Nanobody variants against an anti-sigma factor antagonist

Target, an anti-sigma factor antagonist: MSFNTEERYNCVIIEFKGNVMGGPDAIELNTTLHELIDSGKKNVVVDLARVKFMNSSGLGMLIGGLTTMRNAGGDLRIANAADKIESLLIITKLITVFEHFRSLDEAVASFEKQ

Starting nanobody, numbered sequentially along the chain: QVQLQESGGGLVQPGGSLRLSCAASGFINDESISYWVRQAPEKGLEWVSTILQGVGITYYKESVKGRFTVSRDNAKNTLYLQMNSLKPEDAAQYYCATVEFPDDDDYETYRGQGTQVTVSS

All structures and binding effects described here come from computation rather than measurement.

(1) Variant D105E, assessed against the target, shows a predicted gain in affinity. This CDR3 residue hydrogen-bonds to target K84 through its backbone both before and after the replacement, which keeps the negative charge and adds one methylene group. The new contact lies nearby, where binder Y107 forms a hydrogen bond to the backbone of target K84, so the benefit may come from how the loop settles. The mutant becomes the best design so far.

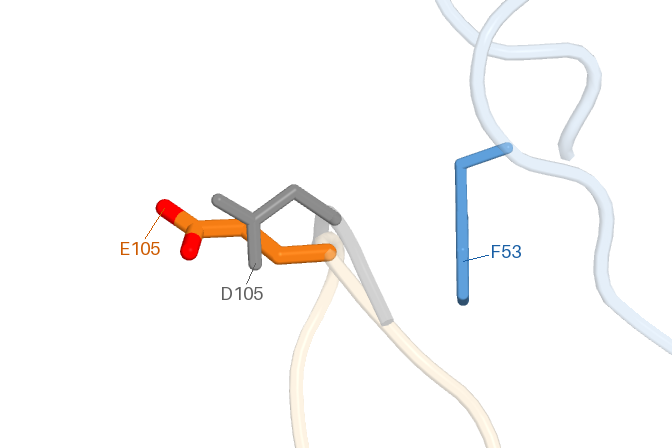
D105E beside target F53, with the old side chain in gray, the new one in orange and the target in blue. Dashes in these pictures mark polar contacts in a single prediction; only those that persist from model to model count as bonds in the text.

(2) As a result of F101P, predicted affinity holds about level. In CDR3, phenylalanine lies against target F53, M54, N55 and L88, whereas proline reaches only N55. Binder D104 loses its hydrogen bond to target N19, and binder E105 and Y107 lose theirs to target K84. New hydrogen bonds from binder E31 to target S56 may offset these losses. The replacement is not adopted here.

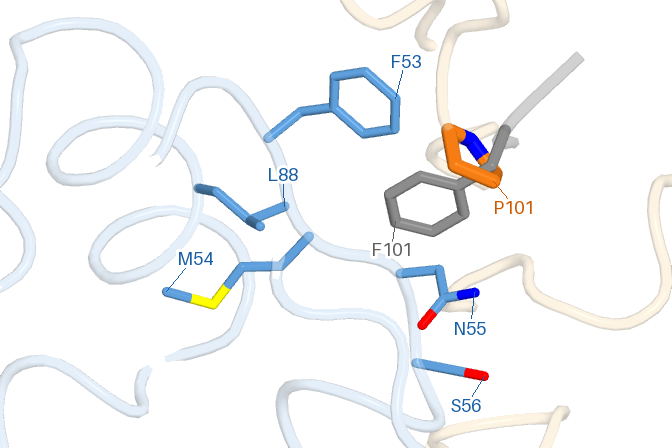
F101P with target F53, M54, N55, S56 and L88.

(3) For binding to the target, T50L is predicted to be harmful. This CDR2 threonine hydrogen-bonds to the backbone of target T92; leucine has no hydroxyl and rests against target L94 instead. Binder Y59 also loses its bond to that backbone, and binder Y35 leaves target I91. Contacts gained elsewhere apparently cannot make up for these changes, suggesting that a small polar side chain suits the position. T50 stays.

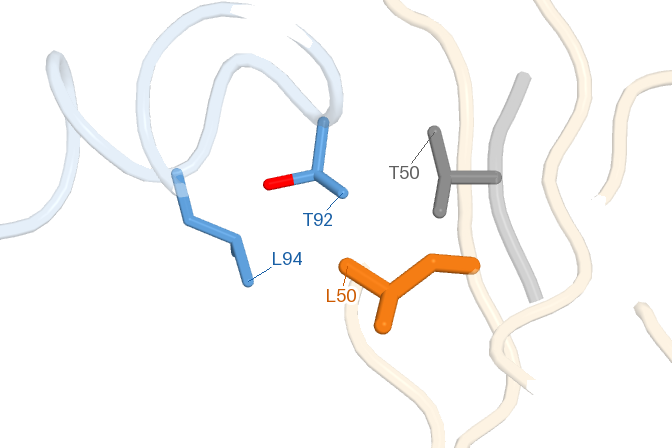
T50L with target T92 and L94.

(4) Variant I57F shows a gain in computed affinity. Both side chains at this CDR2 position meet target I63, and the broader aromatic ring may cover that nonpolar helix surface better. The contacts alone do not explain the gain, since none is added, while binder E31 and L52 stop packing against target N55 and L59, respectively. I57F joins D105E in the best design so far.

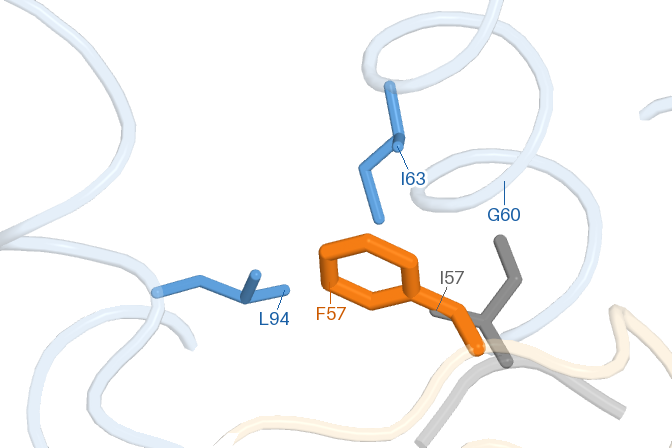
I57F with target G60, I63 and L94.

(5) As a result of V55Q/F57M/Y107M, predicted affinity falls sharply. In CDR2, Q55 trades valine's contact with target G60 for a hydrogen bond to target S57, while M57 spans target G60 and I63. In CDR3, M107 still meets target K84 and L88, but lacks tyrosine's contact with target I91 and its hydrogen bond to the L88 backbone. Removing two aromatic rings may be costly, although the three effects cannot be separated. None of the replacements is kept.

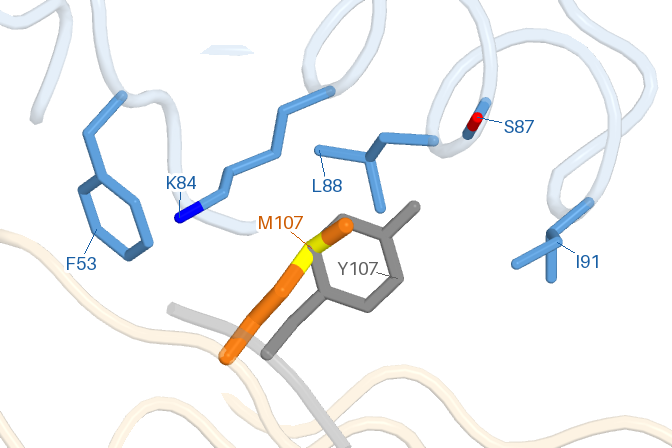
Y107M with target F53, K84, S87, L88 and I91.

(6) For binding to the target, Y59F is modelled as detrimental. The CDR2 tyrosine hydrogen-bonds to the backbone of target T92 and lies along T92, K93 and L94. Without its hydroxyl, the ring sits against target I63, L94 and V97. Other binder residues gain some packing, but binder Y107 parts from target I91. The lost interactions seem to outweigh the new nonpolar ones in this background, and the best design so far is unchanged.

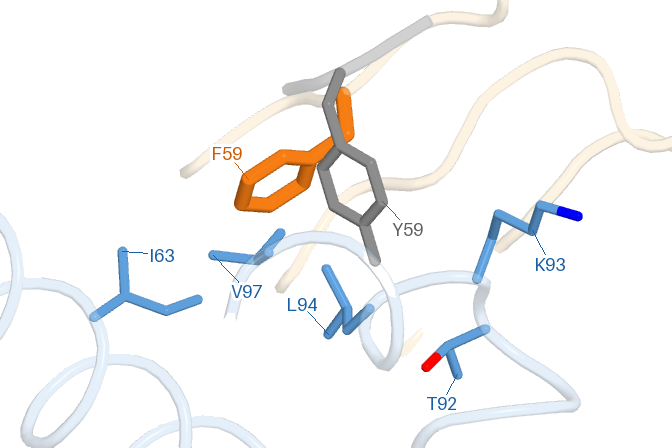
Y59F with target I63, T92, K93, L94 and V97.

(7) Variant Y35A/F101L/D104F shows a large loss in predicted affinity. Alanine in CDR1 gives up the tyrosine's contact with target I91. In CDR3, L101 retains target F53 but loses N55 and L88, while F104 only grazes F53 and lacks the backbone hydrogen bond that aspartate makes to target N19. Poorer coverage of target L88 and I91 is a plausible cause, though no single replacement can be blamed. The mutant is set aside.

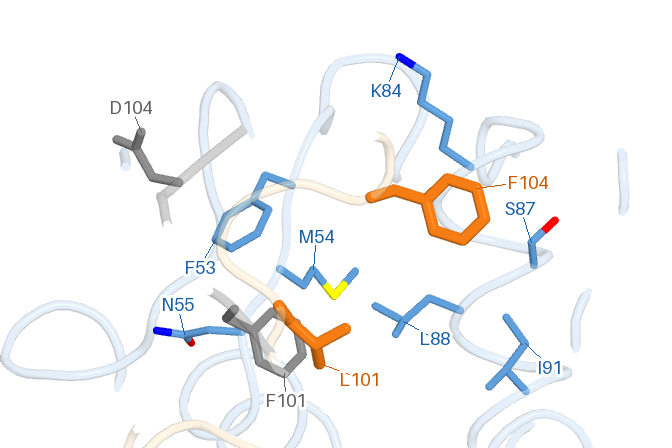
F101L/D104F with target F53, M54, N55, K84, S87, L88 and I91.

(8) As a result of Y59F/F101P/E108S, predicted affinity increases. Binder F59 again exchanges the bond to target T92 for the hydrophobic patch of target I63, L94 and V97. Binder P101 keeps only target N55, while binder E31 gains packing against N55 and backbone hydrogen bonds to target S56. CDR3 position 108 has no lasting target contact in either form. Alone, Y59F is unfavorable, and F101P is neutral in an earlier background, so the replacements may cooperate, or E108S may act indirectly. All three enter the best design so far.

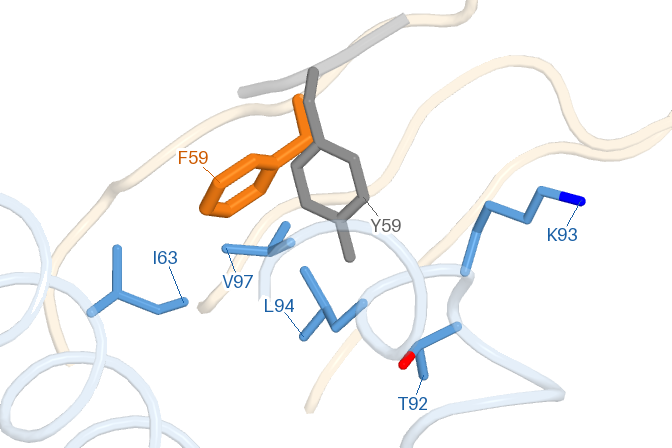
Y59F in the triple mutant, with target I63, T92, K93, L94 and V97.

(9) For binding to the target, V99W is predicted to be very harmful. Valine and tryptophan at this CDR3 position both touch target L88, so the much larger indole adds no new partner, and binder D106 stops packing against target K84. The extra bulk probably crowds the site and disturbs the loop. V99 is retained.

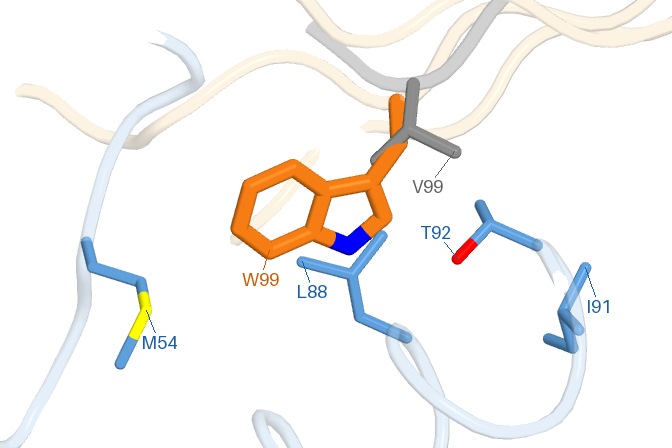
V99W with target M54, L88, I91 and T92.

(10) Variant L52D shows a steep loss in computed affinity. The CDR2 leucine sits against target S56 and L59. The mutant cannot be placed reliably on the target, so its contacts are unknown. A likely explanation is that aspartate removes hydrophobic packing and brings a charge that is costly to bury beside target L59. The binder keeps L52.

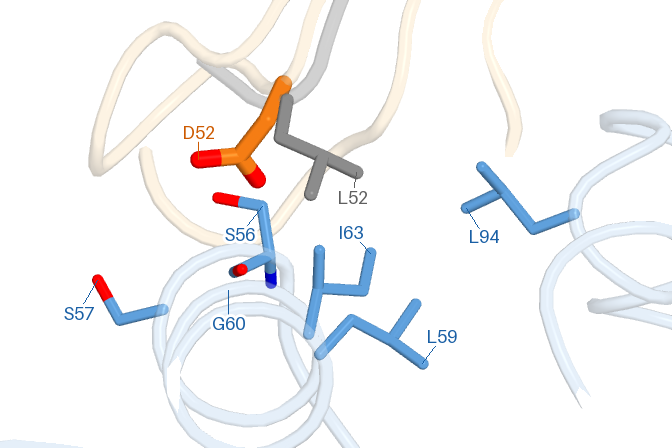
L52D laid onto the earlier design's pose, with target S56, S57, L59, G60, I63 and L94.

(11) As a result of E105F, predicted affinity drops markedly. In the best design so far, this CDR3 glutamate only brushes target F53 and K84, and phenylalanine keeps just the marginal contact with F53. Binder framework residue W47 also loses its hydrogen bond to the backbone of target T92. The local contacts hardly explain so large an effect, but exchanging a charge near target K84 for a poorly buried ring may contribute. E105 stays.

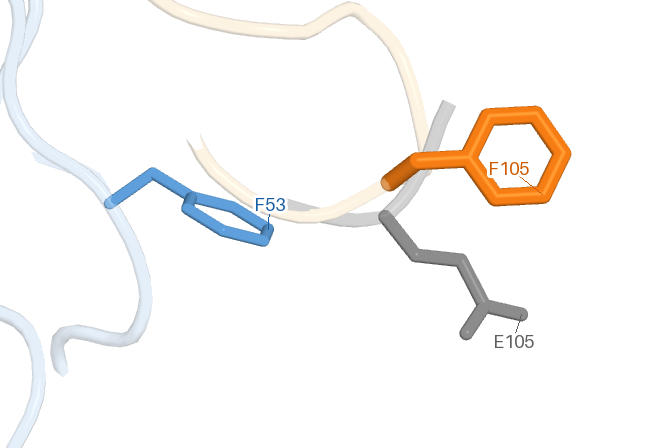
E105F beside target F53.

(12) For binding to the target, T109S is expected to be unfavorable. The CDR3 threonine makes glancing contact with target I91, while serine, one methyl group smaller, has no persistent contact. That methyl may add a little packing or help shape the loop, although so marginal a contact is weak evidence for either. The replacement is not carried forward.

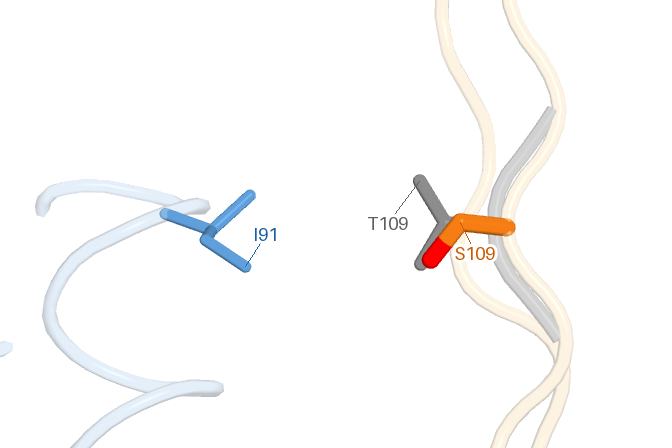
T109S beside target I91.

(13) Variant D106T, assessed against the target, shows a predicted loss in affinity. The CDR3 aspartate rests against target K84 and forms a salt bridge with it. Uncharged threonine loses both interactions and only skims target F53, while binder I33 loses contact with target L59. The missing charge pair is the simplest explanation, and D106 is retained.

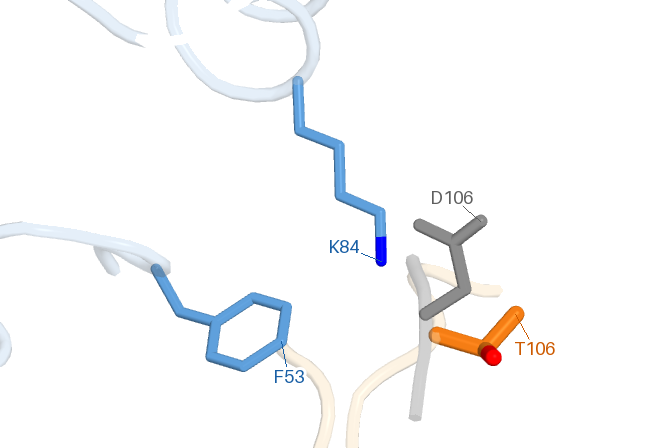
D106T with target F53 and K84.

(14) As a result of V55F, modelled affinity decreases. The CDR2 valine contacts target S57, and phenylalanine extends this to target G60. However, target S56 loses hydrogen bonds from binder E31 and packing from binder L52. The ring appears to gain its extra contact at the expense of its neighbors, and V55 stays.

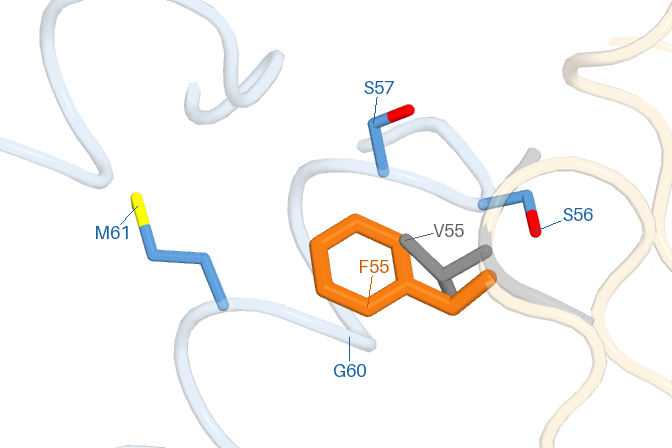
V55F with target S56, S57, G60 and M61.

(15) For binding to the target, S32Y is predicted to be strongly detrimental. Neither side chain at this CDR1 position does more than graze target S56, but the surrounding contacts change. Binder E31 loses hydrogen bonds to target S56 while gaining one to N55, and binder I33 leaves target L59. New contacts from binder Q53 and V55 apparently do not compensate, suggesting that the bulky ring unsettles CDR1. The mutant is set aside.

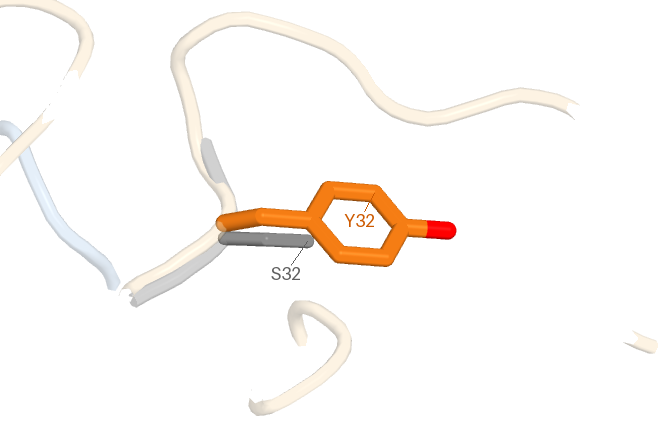
S32Y, with no target residue close enough to be drawn.

(16) Variant E105L shows a loss in predicted affinity. Glutamate's light contacts with target F53 and K84 disappear, and leucine finds no stable partner. The penalty is milder than with phenylalanine, but both hydrophobic replacements fare worse than glutamate. This points to a preference for charge or polarity at this edge of CDR3, and E105 is again retained.

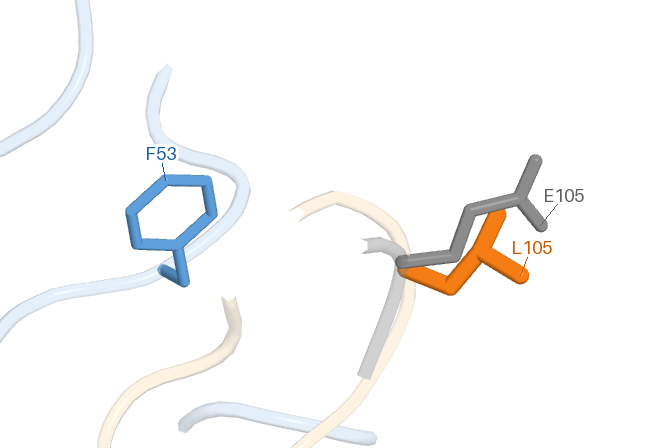
E105L beside target F53.

(17) As a result of I33V, computed affinity decreases greatly. The CDR1 isoleucine bridges two helical stretches of the target, touching S56 and L59 on one and L88 and T92 on the other. Valine is only one carbon smaller, yet it loses both target leucines. That carbon seems to complete a closely fitted hydrophobic cluster, and I33 stays.

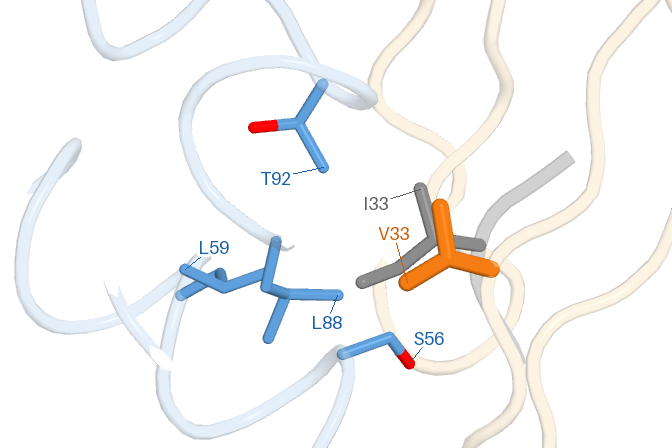
I33V with target S56, L59, L88 and T92.

(18) For binding to the target, S32A/V55S/F57L is predicted to be harmful. Binder position 32 remains marginal to target S56. In CDR2, S55 loses valine's packing against target S57, and L57 keeps target I63 but not G60. Binder E31 also loses hydrogen bonds to target S56, and binder I33 leaves target L59. The smaller side chains may cover the helix less well, though their individual effects are unresolved. None is adopted.

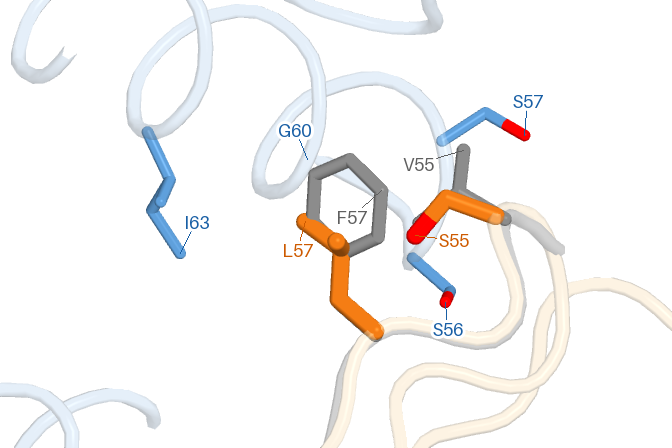
V55S/F57L with target S56, S57, G60 and I63.

The best design overall is mutant 8, which carries I57F/Y59F/F101P/D105E/E108S. It is predicted to bind far better than the starting nanobody, and its interface is modelled with confidence.

Final sequence: QVQLQESGGGLVQPGGSLRLSCAASGFINDESISYWVRQAPEKGLEWVSTILQGVGFTFYKESVKGRFTVSRDNAKNTLYLQMNSLKPEDAAQYYCATVEPPDDEDYSTYRGQGTQVTVSS

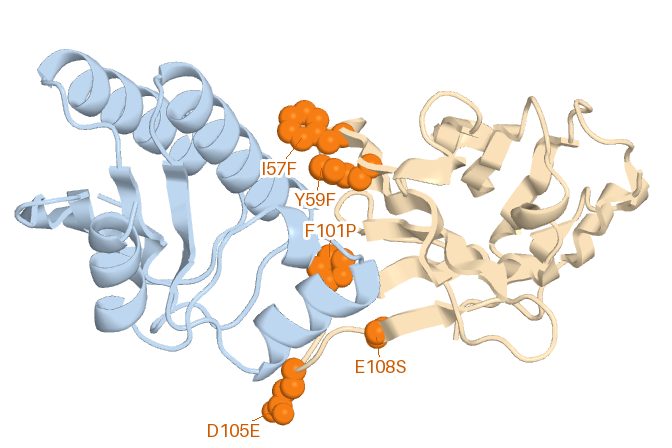
The whole final complex, with the target in pale blue, the binder in pale orange and side chains that differ from the start as orange spheres.

The predictions favor a binder that covers the target's nonpolar helical surface with closely sized hydrophobic side chains. Binder I33 bridges target L59 and L88, supported by binder L52 and a compact V99. Aromatic rings extend the coverage: binder F57 over target G60 and I63, binder Y35 over target I91 and T92, and binder Y107 over target F53, M54 and L88. Binder F59 fits target I63, L94 and V97, but is favored only in the combination with P101 and S108.

Around this core, the predictions favor specific polar partners. Binder E31 hydrogen-bonds to target S56 and S57, binder T50 and W47 engage the backbone of target T92, and binder D106 pairs with target K84. Glutamate fares best among the residues tried at binder position 105. The changes to avoid in the binder are a negative charge at 52, large aromatic rings at 32, 55 or 99, hydrophobic replacements at 50 or 105, loss of the acid at 106, and trimming even one carbon from I33 or T109.